Mutational analysis of a nanobody against an Actinomyces beta-glucoside porter

A phenylalanine on a loop, near a leucine and a histidine, distinguished the site examined here. The target was a PTS family beta-glucosides porter from Actinomyces, possibly a single domain of it, and the binder was a 121-residue nanobody. All structures and binding outcomes were computed predictions, and none was measured.

Target sequence: MQSAPPPRSAAPTTAGAVGAPAPASAAASFSDEAAADLSVTSPLAGTVVPLEQVKDESFAKGMLGPGIGIEPADGLVVAPFDGTVTVAFPTGHAYGIKAASGVQVLIHVGMDTVKLEGKGFTPRVSKGDVVRRGDVLAEVDLDVIRAAGYETITPVVVTNKKKFGAVDPVASGEVRRGDALLQVTPKES

Starting nanobody: QVQLQESGGGLVQPGGSLRLSCAASGRTFGRYGMSWFRQAPGKEREFVAVALRPGPSTFYADSVQGRFTVSRDDAKNTVYLQMNSLKPEDTAVYYCAIGRDLVGSGRYAYWGQGTQVTVSS

Residues were numbered sequentially along each chain, without an antibody numbering scheme. In the starting model, binder L52, S57 and F59 (CDR2) and L102 (CDR3) gathered around target F89. The framework lay against target M63 and L64 and formed salt bridges with target K98, K162 and K163. Each design was made from, and compared with, the best so far, termed the template.

1. With L52->G/S57->R, the complex was predicted to be far more loosely bound. Both CDR2 residues had rested against target F89, and the variant could not be placed reliably. Glycine removed a hydrophobic side chain and arginine added a bulky charge, either of which might have disturbed that surface.

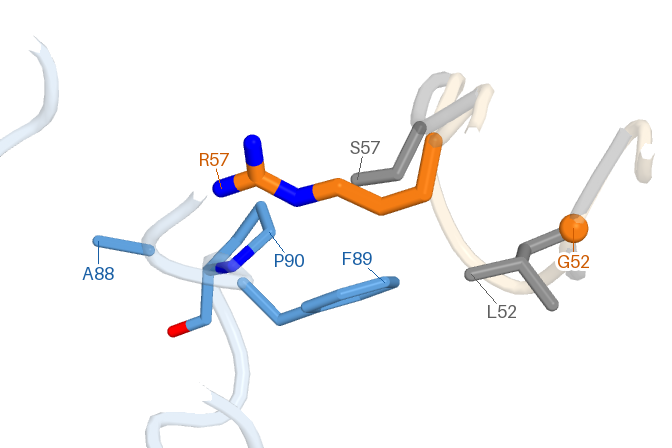
L52->G/S57->R overlaid on the template pose near target A88, F89 and P90, with old side chains gray, new ones orange and target residues blue. The close-ups each come from a single predicted structure, whose polar contacts are dashed; the description keeps to bonds found in a majority of the models.

2. Following D101->N, the nanobody was predicted to bind much more weakly, and its position became uncertain. This CDR3 aspartate had lain close to target D112, so removing its charge might have relieved a repulsion. The starting contacts did not explain the loss, but the lone, conservative substitution suggested that the carboxylate itself mattered.

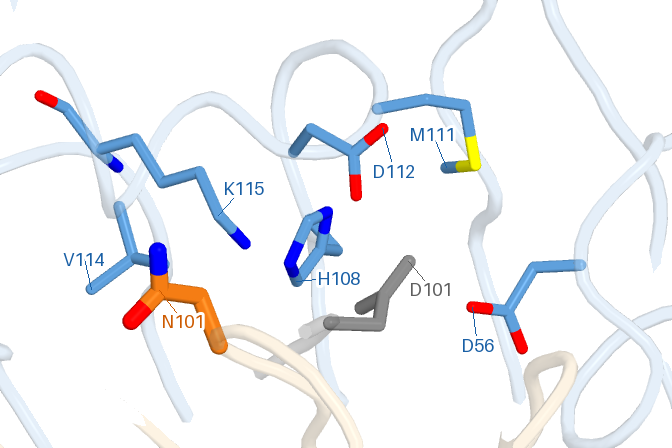
D101->N overlaid on the template pose near target H108, D112, V114 and K115.

3. For the P54->Y/F59->V/R100->D/S105->K variant, predicted binding strength fell sharply, and no dependable arrangement emerged. Binder P54 had met target E117, binder F59 had covered target V87, F89 and L106, and binder R100 had lain along target K115. Binder S105 had only grazed target D56 and E57. Shrinking the aromatic residue was one plausible cost among several.

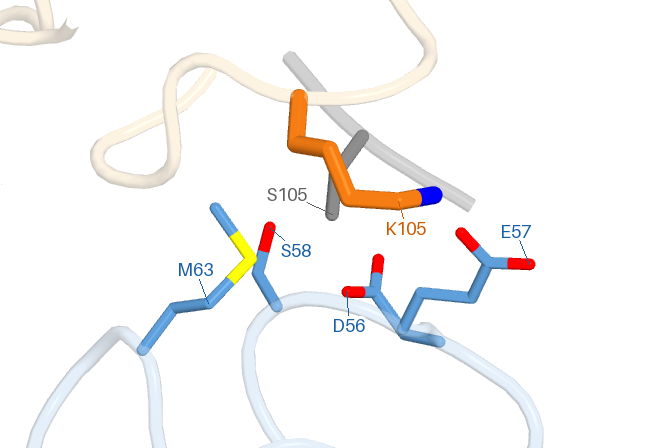
S105->K beside target D56, E57, S58 and M63.

4. When L102->M/G106->Y was introduced, the template was predicted to remain by far the better binder. In CDR3, L102 had contacted target F89 and H108, while G106 had brushed target E57. The variant had no trustworthy pose. Methionine retained hydrophobic character, whereas tyrosine may have crowded the loop, although the two were not separated.

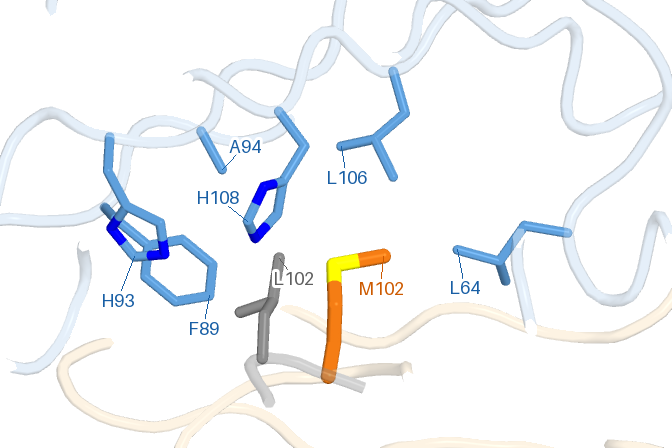
L102->M among target L64, F89, H93, L106 and H108.

5. With L52->W/F59->N/D101->F/L102->D, the modelled complex seemed far more loosely bound and lacked a settled geometry. Binder L52, F59 and L102 had all touched target F89. Making the latter two polar probably suited that greasy patch poorly, and the design also discarded the binder's carboxylate at 101, near target D112.

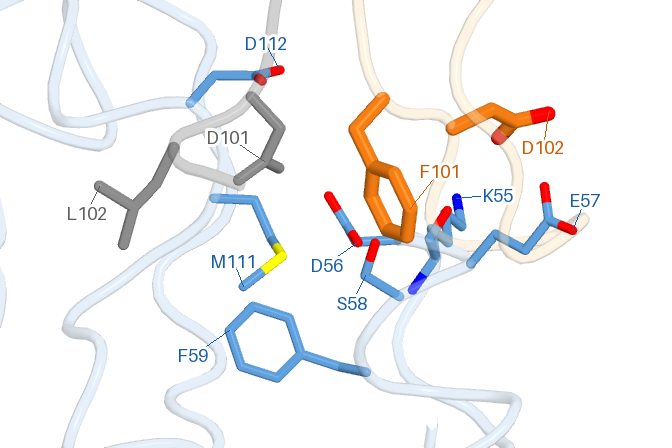
D101->F/L102->D overlaid on the template pose near target D56, S58, F59 and D112.

6. Following L52->E/G55->R/V103->A/S105->A, the nanobody was predicted to bind more strongly, and this design became the template. Binder E52 still lay against target F89. Where glycine had made no steady contact, binder R55 hydrogen-bonded to the backbone of target P90 and E117 and touched T91. In CDR3, A103 gave up valine's packing against target S58 and L64, and both new alanines only skimmed target D56 and S58. Binder R100 also reached target D112. The arginine's new bonds offered a plausible explanation, though no mutation was tested alone.

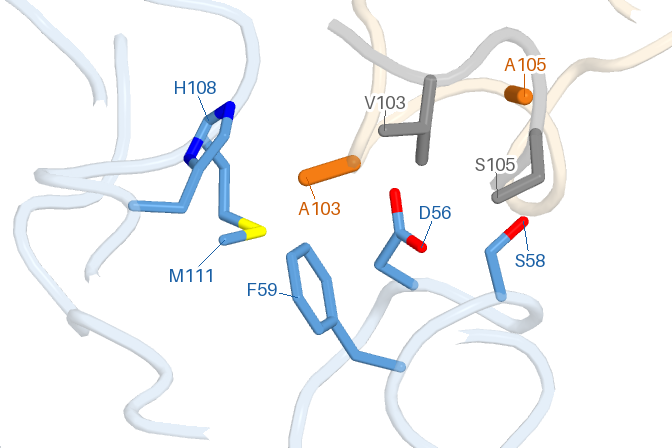
V103->A/S105->A near target D56, S58, F59 and H108, with the old binder overlaid on the new pose.

7. For the R53->D/A105->Y variant, predicted binding weakened greatly, leaving the nanobody's placement unresolved. Binder R53 had made marginal contact with target V114, as had binder A105 with target D56 and S58. The charge reversal in CDR2 or the added bulk in CDR3 could have been responsible, but such faint contacts could not distinguish them.

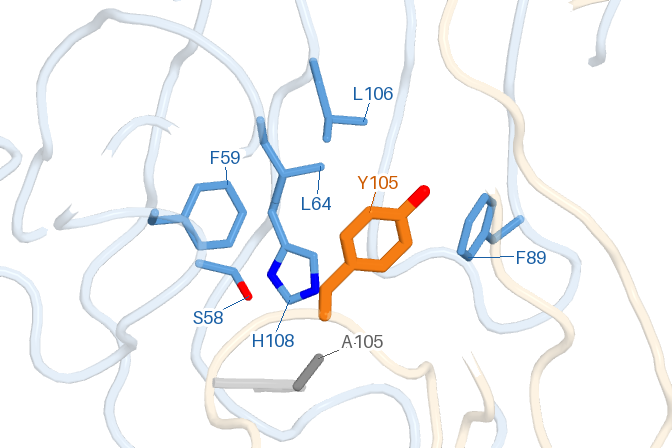
A105->Y overlaid on the template pose near target S58, F59, L64, F89 and H108.

8. Once R100->M/L102->W was made, the template was predicted to be outperformed, and the variant replaced it. Binder R100 had lain against target D112 and K115, whereas methionine met the hydrophobic V114. Binder L102 had touched target F89 and L106, whereas tryptophan spanned L64, V87 and F89, a nonpolar surface suited to a broad ring. The pose shifted. Binder R107 gained a salt bridge with target D112, and binder D62 a hydrogen bond with target N160. Binder R31 and P54 lost their contacts with target E117, and binder R55 its bond to target P90.

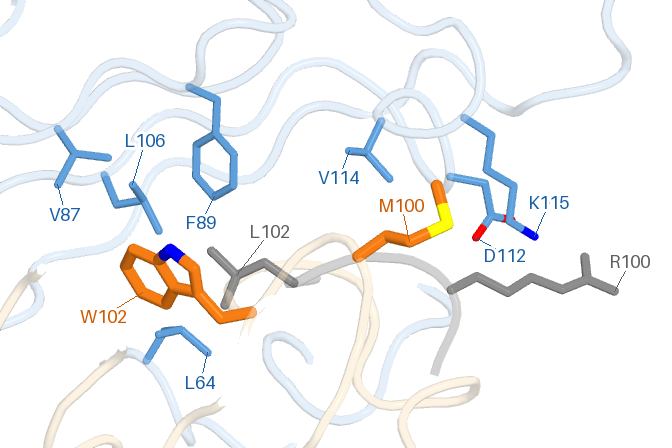
R100->M/L102->W among target L64, V87, F89, D112, V114 and K115.

9. With F59->P/A103->Q, the complex was expected to be much more loosely bound, and no reliable pose was found. Binder F59 had rested on target V87 and Q104, while binder A103 lightly touched target S58, F59, L64, L106 and H108. Proline removed the aromatic ring and may have distorted the backbone, and glutamine may have been too long for such enclosed surroundings.

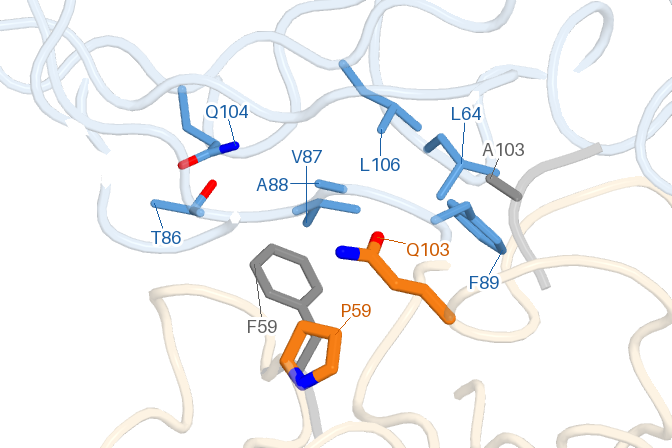
F59->P/A103->Q overlaid on the template pose near target L64, V87, F89, Q104 and L106.

10. Following E52->P/R55->K/D101->Y/G104->L, the nanobody was predicted to bind far more weakly, without a clear docking position. Binder E52 and R55 were by then peripheral, near target F89 and P90 respectively, and binder G104 just reached target D56, F59 and H108. Binder D101, however, hydrogen-bonded to target H93 and H108 and lay against F89 and V114. Tyrosine was unlikely to reproduce that compact polar fit, although the other mutations may have contributed.

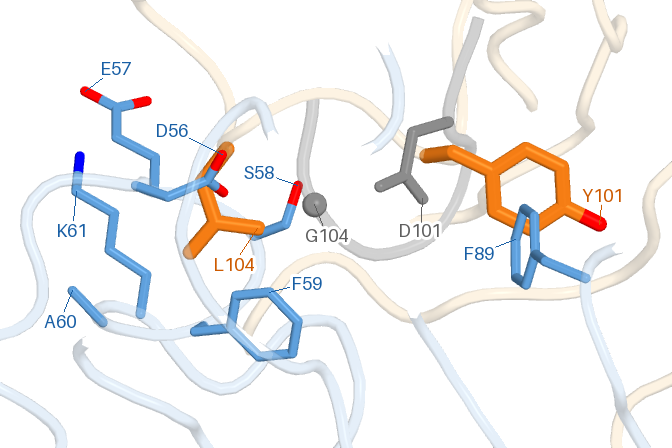
D101->Y/G104->L overlaid on the template pose near target D56, S58, F59 and F89.

11. For the E52->G/R55->E/G104->R/G106->S variant, computed binding strength dropped steeply, and the pose was again indeterminate. Binder residues 52, 55 and 104 had made only light contacts, but the backbone of binder G106 had hydrogen-bonded to target D56 and S58. Serine may have altered this turn, or arginine may have lacked room despite the nearby acidic residues.

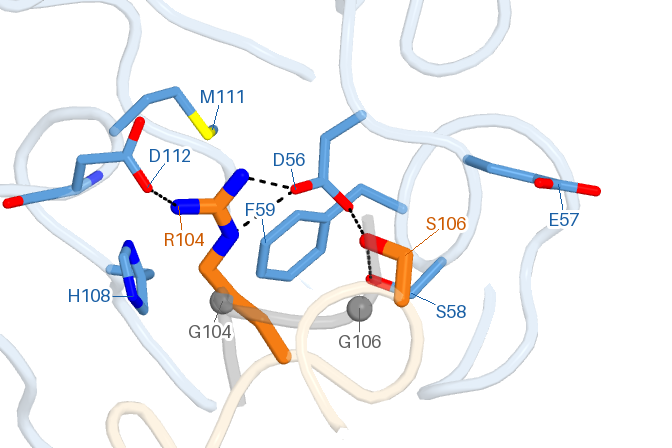
G104->R/G106->S near target D56, E57, S58, H108 and D112.

12. When G104->S was made alone, the template was predicted to be outperformed by a wide margin, and the mutation was carried forward. Glycine had merely brushed target D56, F59 and H108, whereas serine formed a hydrogen bond with D56. A small hydroxyl apparently supplied the carboxylate with a partner at little cost in space, consistent with the poor showing of designs carrying leucine or arginine here.

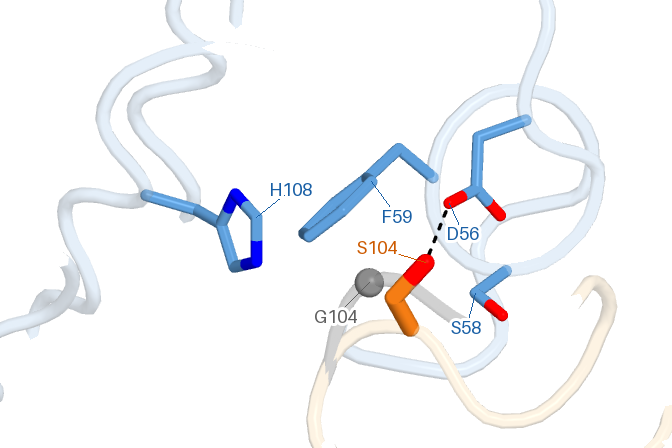
G104->S beside target D56, S58, F59 and H108.

13. With W102->F, the predicted complex seemed far more loosely bound. Phenylalanine kept contact with target L64 and F89 but exchanged V87 for L106. Binder S57 and T58 lost their hydrogen bonds to target K127, and binder F59 left target Q104. A restored salt bridge from binder R31 to target E117 and new contact between binder M100 and target K115 did not compensate. The larger indole therefore appeared to support the seating of CDR2 as well as its own packing.

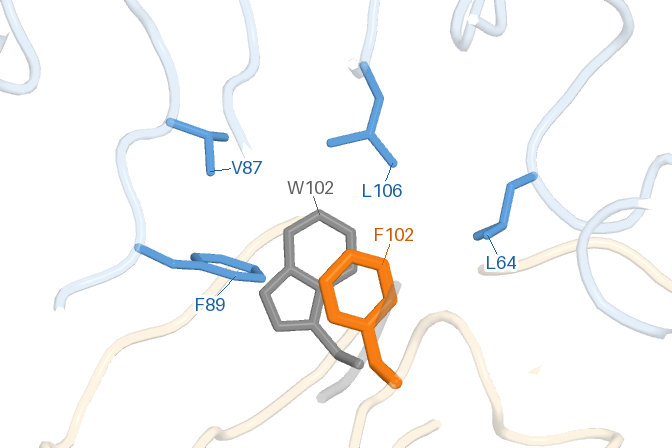
W102->F among target L64, V87, F89 and L106.

14. Following M100->V/A103->Y/S104->Y/A105->Y, the nanobody was predicted to bind much more weakly and could not be positioned with confidence. Binder M100 had contacted target V114, and binder A103 target F89. Binder S104 had hydrogen-bonded to target D56, and the backbone of binder A105 to target S58. Consecutive tyrosines probably overfilled this closely fitted stretch, while valine shortened the reach toward V114.

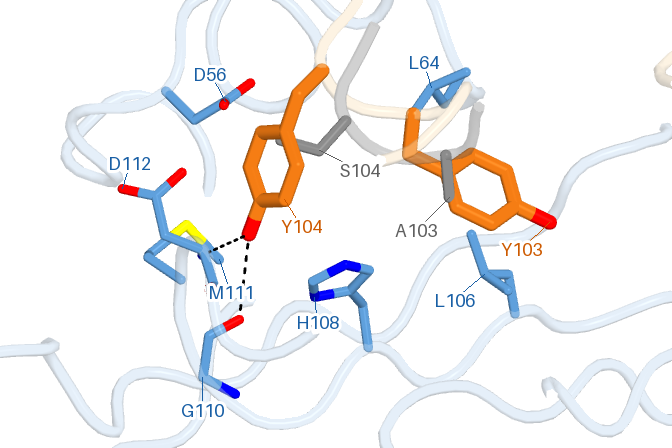
A103->Y/S104->Y near target D56, L64, L106, H108 and D112.

15. For the M100->R reversion, predicted binding strength shrank markedly. Arginine still touched target V114, and both it and binder R31 formed salt bridges with target E117, but binder Y108 lost contact with target K115. An uncharged side chain seemed to suit the region around V114 and the positive K115 better. As with W102->F, added salt bridging to E117 accompanied a poorer prediction.

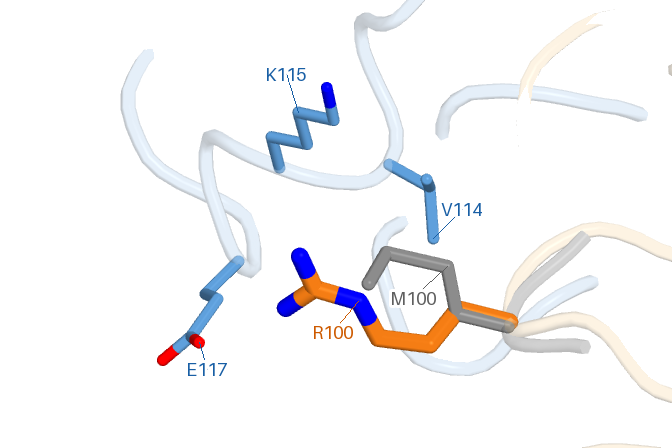
M100->R beside target V114, K115 and E117.

The best design was the twelfth, which carried L52->E/G55->R/R100->M/L102->W/V103->A/G104->S/S105->A. It had a confidently modelled interface and was predicted to bind far better than the starting nanobody.

Final sequence: QVQLQESGGGLVQPGGSLRLSCAASGRTFGRYGMSWFRQAPGKEREFVAVAERPRPSTFYADSVQGRFTVSRDDAKNTVYLQMNSLKPEDTAVYYCAIGMDWASAGRYAYWGQGTQVTVSS

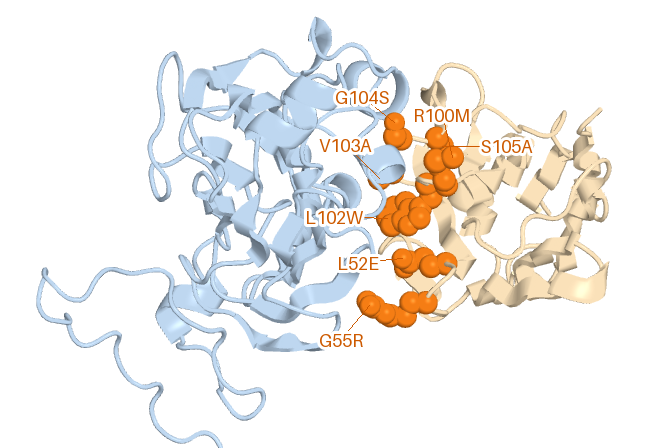
The final complex, with the target pale blue, the binder pale orange and side chains differing from the start as orange spheres.

Overall, the predictions favored a CDR3 that combined hydrophobic cover with small polar partners. Single mutations supported tryptophan at binder 102 over target L64, V87 and F89, methionine at 100 against target V114, and serine at 104 for target D56. They also supported aspartate at 101, which in the final pose bonded to target H93 and H108. Less directly, the predictions favored an aromatic residue at binder 59 and small residues at 103, 105 and 106, the last two bonding to target S58 through their backbone. Untested contacts completed the interface: binder R107 and Y108 with target D112, the framework's hydrophobic face with target M63 and L64, and binder E46 and D62 with the target's lysines. The predictions disfavored bulky substitutions across binder 103 to 106, removing the carboxylate at 101, shrinking the ring at 102, and trading hydrophobic fit for salt bridges to target E117.